# Nanobody mutations against a DUF503 domain-containing protein

The target is a DUF503 domain-containing protein from Candidatus Hakubella thermalkaliphila, possibly a single domain of it. Its site spans a helix, strands and neighbouring loops.

Target sequence: MVAVVADVEILLPYSKSLKDKRMIIKSLIDRIGNKGCASISEVDYKDVLQRSRLGIACVSPDSSSANQSIQRIKNKILSKDDVVLLKFEVNFFSL

Starting nanobody: EVQLVESGGGVVQPGGSLRLSCVASRIIVSESEMAWYRQTPGNQRDWLATIKPSGRIFYADSVKGRFTVSRDNAKNTVYLQMNSLRPEDTALYYCRDYLNGYWGQGTLVTVSS

Numbering is sequential along each chain. All structures and changes in binding were computed, and none was confirmed by measurement.

Initially, the nanobody's CDR2 met the target's loops around Y14 and D81. Its E33 (CDR1), Y37 (framework) and Y98 (CDR3) hydrogen-bonded to the target's strand backbone at L85 and L86, while framework W47 lay against target L11, V84 and L86. Each round mutated the best design so far and was compared with it.

## Round 1: S54->L, R56->F

These CDR2 mutations ranked far worse. S54 had hydrogen-bonded to target D81, while R56 had formed a salt bridge with it and touched target Y14. No reliable pose emerged, plausibly because neither hydrophobic replacement can partner a carboxylate.

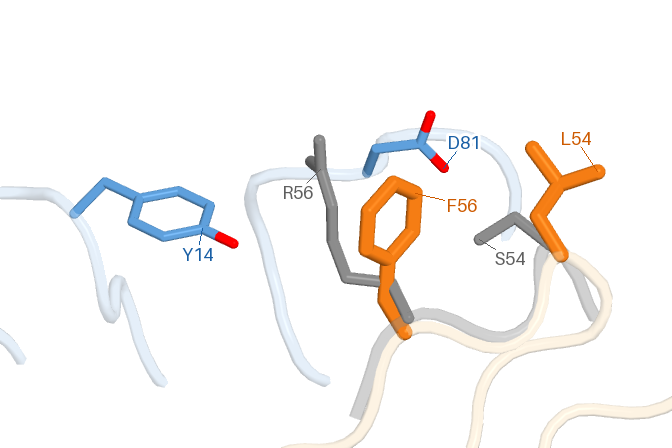
S54->L and R56->F near target Y14 and D81, with old side chains gray, new ones orange and target residues blue. Here and below, any dashes link polar atoms that lie close in one sampled model; a bond that most other predictions lack is treated as absent in the text.

## Round 2: T50->F, K52->P, Y98->F

The variant ranked far worse and could not be placed with confidence. T50 had touched target V84, and K52 had hydrogen-bonded to the backbone of target L78, K80 and V83. Proline cannot donate those bonds, but the added bulk at 50 or the missing hydroxyl at 98 may also have mattered.

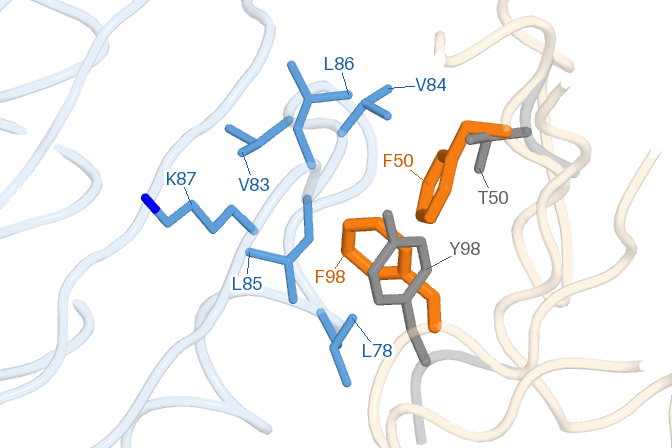
T50->F and Y98->F, overlaid on the earlier pose, near target V84, L85 and L86.

## Round 3: R56->K, Y98->I, L99->Q

This combination ranked better and was carried forward. K56 kept the salt bridge to target D81 but left Y14. I98 still touched target L85, though it lost tyrosine's strand hydrogen bonds and contact with L86. Where L99 had only grazed the target helix, Q99 hydrogen-bonded to N75 and rested on L78, possibly offsetting those losses.

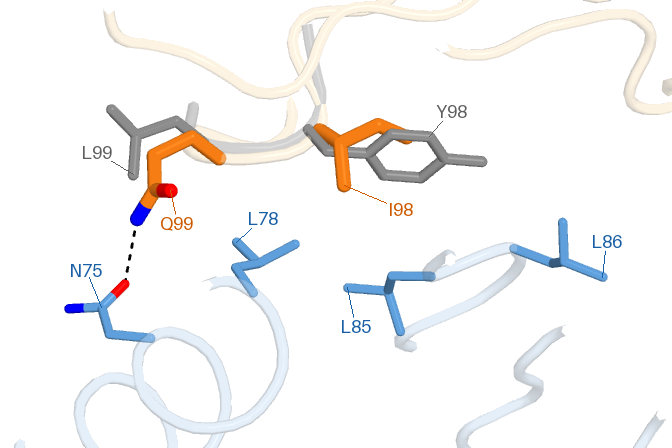
Y98->I and L99->Q with target N75, L78, L85 and L86.

## Round 4: E33->M, K56->R

With these mutations the design ranked far worse, and its pose was uncertain. E33 had lain against target L78 and hydrogen-bonded to the L85 backbone. Since arginine at 56 had worked in the starting pose, the likelier cause was methionine's lack of a polar tip.

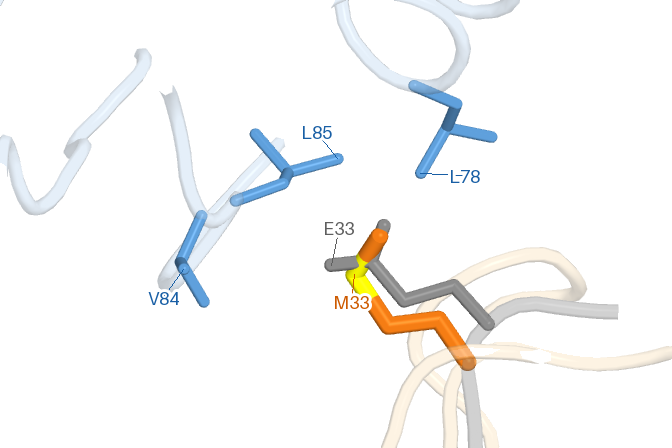
E33->M beside target L78, V84 and L85.

## Round 5: E33->Q, I98->W

The pair ranked far better and became the best design so far. Q33 preserved glutamate's contacts without its charge. W98 spread across target L78, L85, L86, K87 and F88, although the backbone bond from 98 to target K74 disappeared. Binder Q99 also lost its bond to N75, and W47 its contact with V84. The broad indole ring probably suited this largely hydrophobic patch, but neither mutation was tested alone.

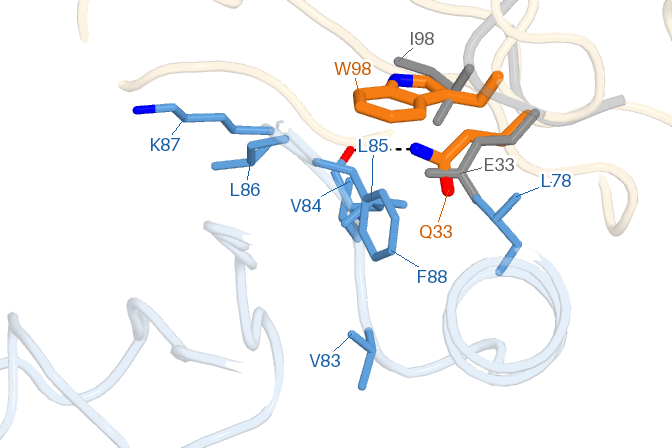
E33->Q and I98->W with target L78 and V83 to F88.

## Round 6: K56->G, F58->I, Q99->I

Together these ranked far worse. Glycine removed the salt bridge to target D81. Binder F58 had covered target P13, Y14 and V84, whereas I58 missed Y14. I99 traded contact with target L78 for a backbone bond to K74. The damage may have spread, since binder Y37 lost its bond to L86 and W98 left F88.

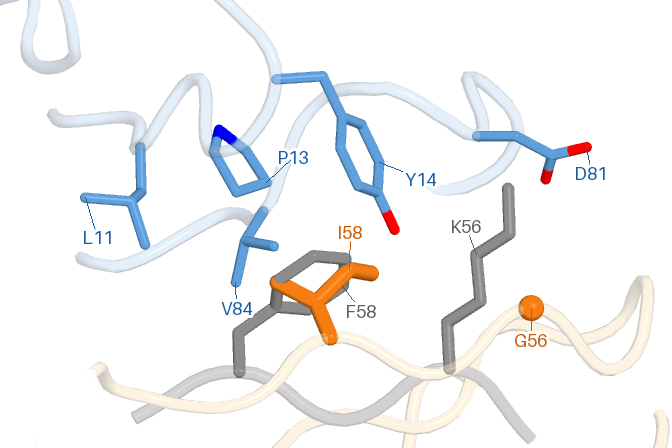
K56->G and F58->I near target P13, Y14, D81 and V84.

## Round 7: S54->D, K56->F, F58->N

The altered CDR2 ranked far worse. D54 made no lasting contact, perhaps repelled by target D81, and F56 exchanged the salt bridge for a glancing touch on Y14. N58 reached target L11 and P13 but left Y14 and V84. Binder K52 gained contact with V84 while losing its contact with D81 and its bond to L78.

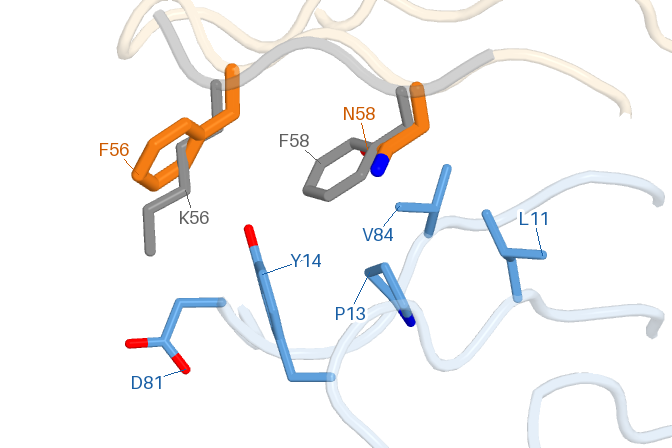
K56->F and F58->N with target L11, P13, Y14 and D81.

## Round 8: S54->F, W98->Y

This variant also ranked far worse. F54 gave up the hydrogen bond to target D81, and binder K52 left that residue too. Y98 bonded to target K74 and L86 but no longer covered L78, K87 or F88. Binder Q99 left L78 and bonded to K74 and N75. The new hydrogen bonds apparently could not replace the lost contacts.

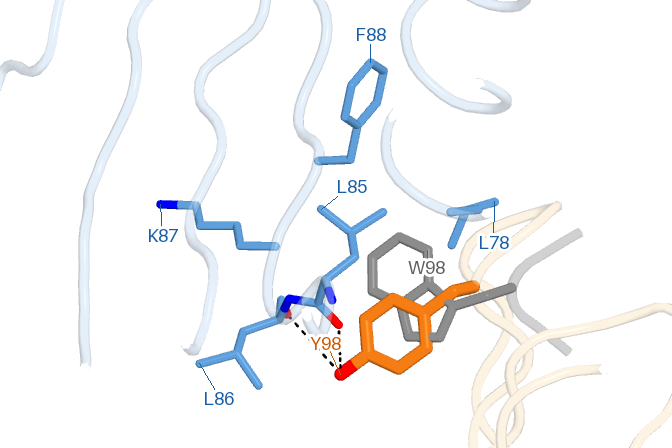
W98->Y against target L78 and L85 to F88.

## Round 9: T50->L, F58->L, W98->R

The result ranked far worse, with no dependable binding mode. Both aromatic side chains were replaced, and a charge took the position facing target L78, L85 and F88. Leucine at 50 may also have crowded target V84.

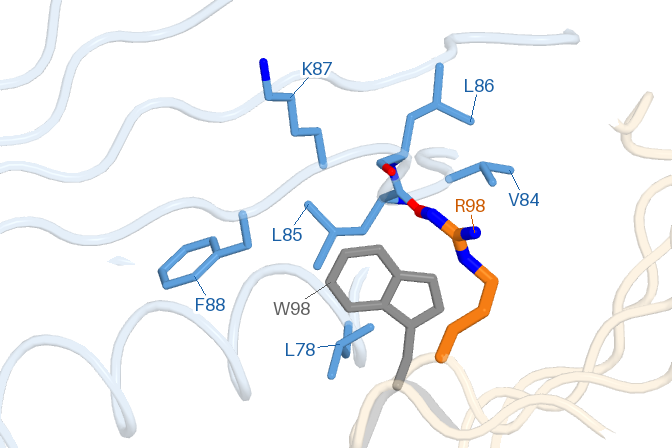
W98->R near target L78, L85, L86 and F88.

## Round 10: K52->T, K56->N, W98->Q

These polar replacements ranked far worse, and the complex could not be modelled reliably. Threonine was probably too short for the target backbone that K52 had reached. Asparagine could not form a salt bridge with target D81, and glutamine lacked tryptophan's broad surface.

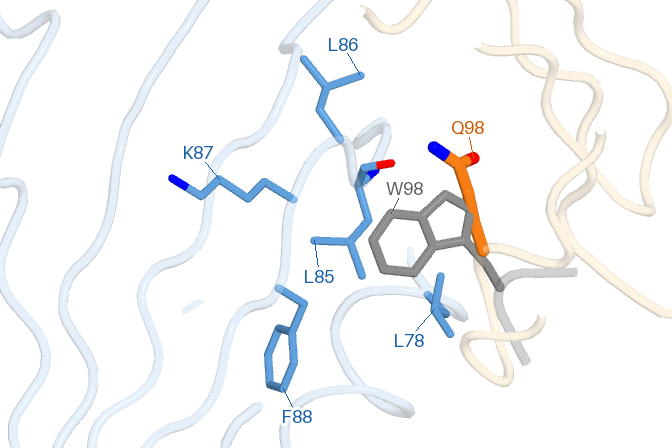
W98->Q, overlaid on the earlier pose, near target L78, L85 and F88.

## Round 11: K52->P, Q99->D

The design ranked far worse and had no trustworthy pose. As in rounds 2 and 10, it lacked K52, whose amine seems suited to the backbone carbonyls of target L78, K80 and V83. Placing aspartate near the hydrophobic target L78 may have contributed.

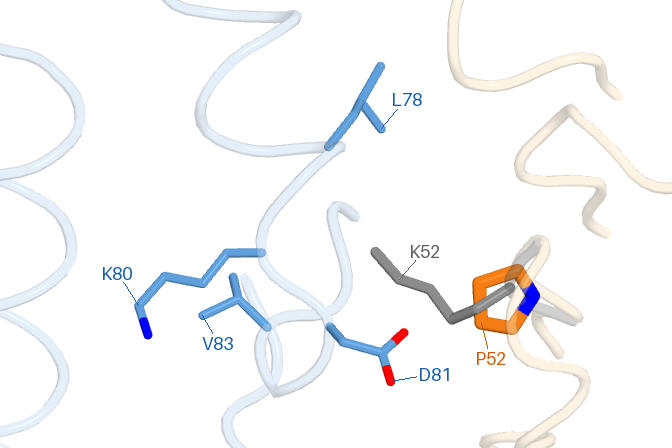
K52->P, overlaid on the earlier pose, with target L78, K80, D81 and V83.

## Round 12: F58->L, Q99->L

The leucine pair ranked far worse. L58 retained phenylalanine's partners and added target D82, while L99 stayed on L78 and gained a backbone bond to K74. The losses lay elsewhere: binder K56's salt bridge, Y37's bond to L86 and W98's contact with F88. This suggested that the nanobody had shifted.

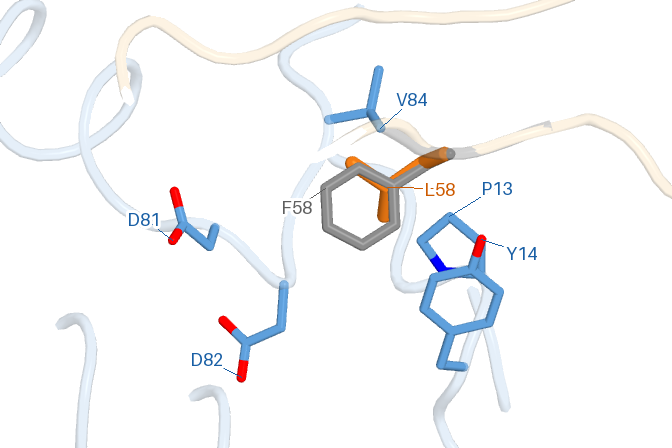
F58->L, with the old binder overlaid on the new pose, near target P13, Y14, D82 and V84.

## Round 13: K56->R, F58->L

Although fairly conservative, these mutations ranked far worse. R56 touched target Y14 and D81 without a salt bridge. L58 kept the same neighbours, yet binder Y37 and W98 again lost L86 and F88, respectively. The shared leucine pointed to a role for F58's flat ring in seating the binder.

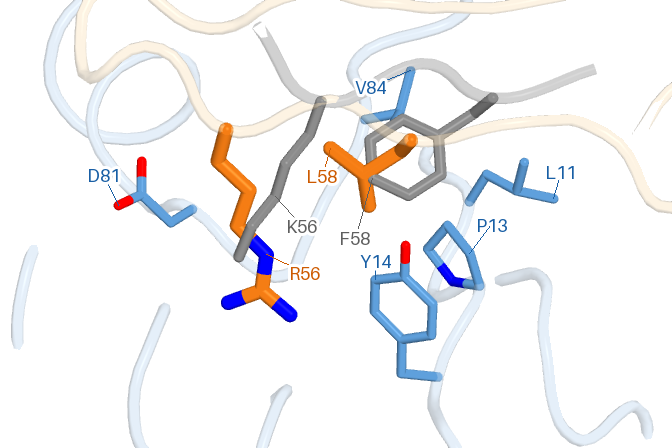
K56->R and F58->L with target P13, Y14, D81 and V84.

## Round 14: S54->G, K56->R, F58->M

This set ranked far worse. G54 lost the hydrogen bond to target D81, R56 formed no salt bridge, and Y37 and W98 suffered the same losses as in round 13. M58 extended to target D81 and D82. Binder I57 and W98 gained bonds to target Y14 and L85, and W47 regained V84, but these additions evidently did not compensate.

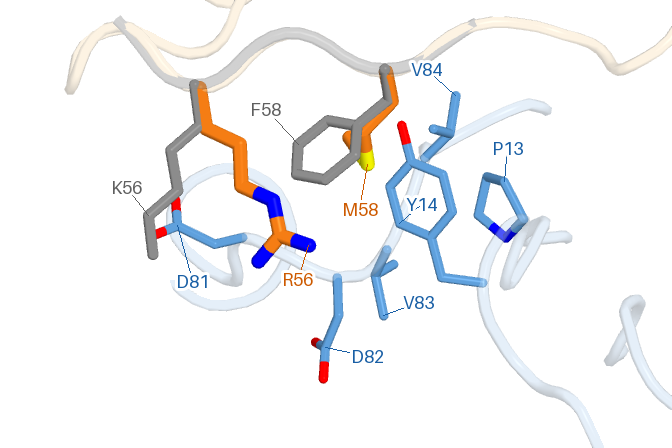
K56->R and F58->M, with the old binder overlaid on the new pose, near target Y14, D81, D82 and V84.

## Round 15: K56->H, F58->L

Here too the variant ranked far worse. H56 hydrogen-bonded to target Y14 and touched D81, but the salt bridge was gone. L58 kept its neighbours, W47 regained target V84 and W98 bonded to L85, while binder Y37 again lost L86. Every F58 replacement had fared badly, though always alongside other mutations.

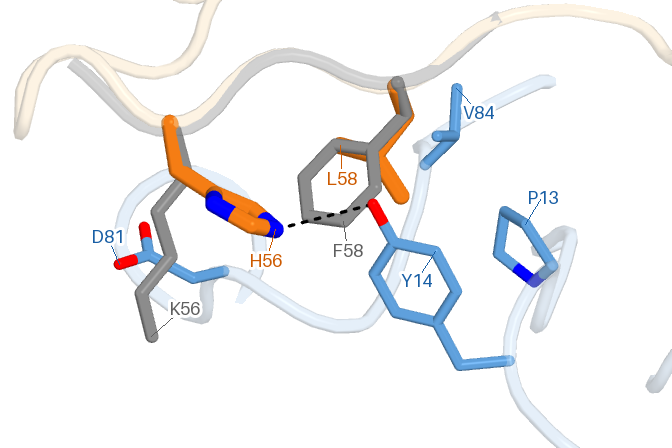
K56->H and F58->L, with the old binder overlaid on the new pose, near target P13, Y14, D81 and V84.

## Round 16: I28->T, T50->A, G101->W

These mutations ranked better and were kept. CDR1 position 28 made no persistent contact before or after, and A50 only brushed target V84. In CDR3, where G101 had no stable partner, W101 hydrogen-bonded to target Q71 and lay against Q71, K74 and F88. Binder W98 and Q99 gained bonds to target L85 and K74, respectively. The enlarged interface was the likeliest explanation, although W101 was not tested alone.

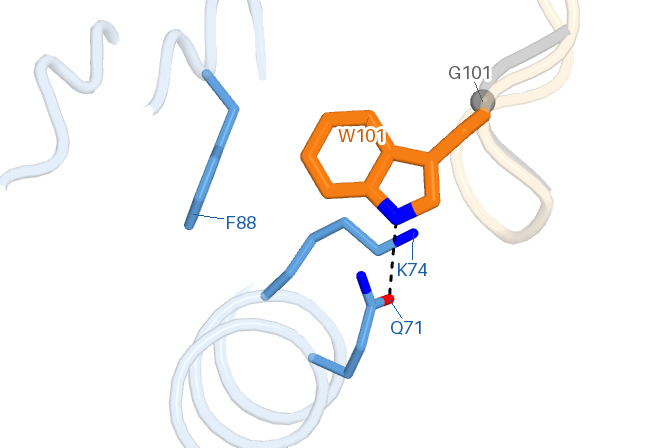
G101->W with target Q71, K74 and F88.

## The final design

Round 16 gave the best design overall, which ranked far better than the start and had a confidently predicted interface. It carried I28->T, E33->Q, T50->A, R56->K, Y98->W, L99->Q and G101->W.

Final sequence: EVQLVESGGGVVQPGGSLRLSCVASRITVSESQMAWYRQTPGNQRDWLAAIKPSGKIFYADSVKGRFTVSRDNAKNTVYLQMNSLRPEDTALYYCRDWQNWYWGQGTLVTVSS

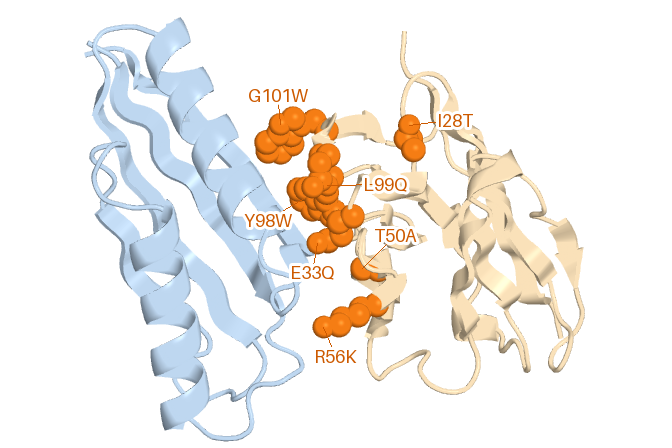
The final complex, with the target pale blue, the binder pale orange and side chains that differ from the start as orange spheres.

## What this target wants from a binder

The predictions favor large aromatic side chains in CDR3: W98 over target L78 and the L85 to F88 strand, and W101 against Q71, K74 and F88, with Q99 resting on L78. They also favor polar groups that bond to the strand's backbone, supplied by binder Q33 and Y37, with W47 covering target L11 and L86.

At the target loops, the favored binder has K52 reaching the backbone, S54 and K56 partnering D81, and F58 covering P13, Y14 and V84. Position 50 appears to suit a small residue.

The predictions argue against replacing K52, F58 or W98, removing the polar partners of target D81, or putting bulk at 50 or methionine at 33. Because mutations always came in groups, each single-position preference remains an inference.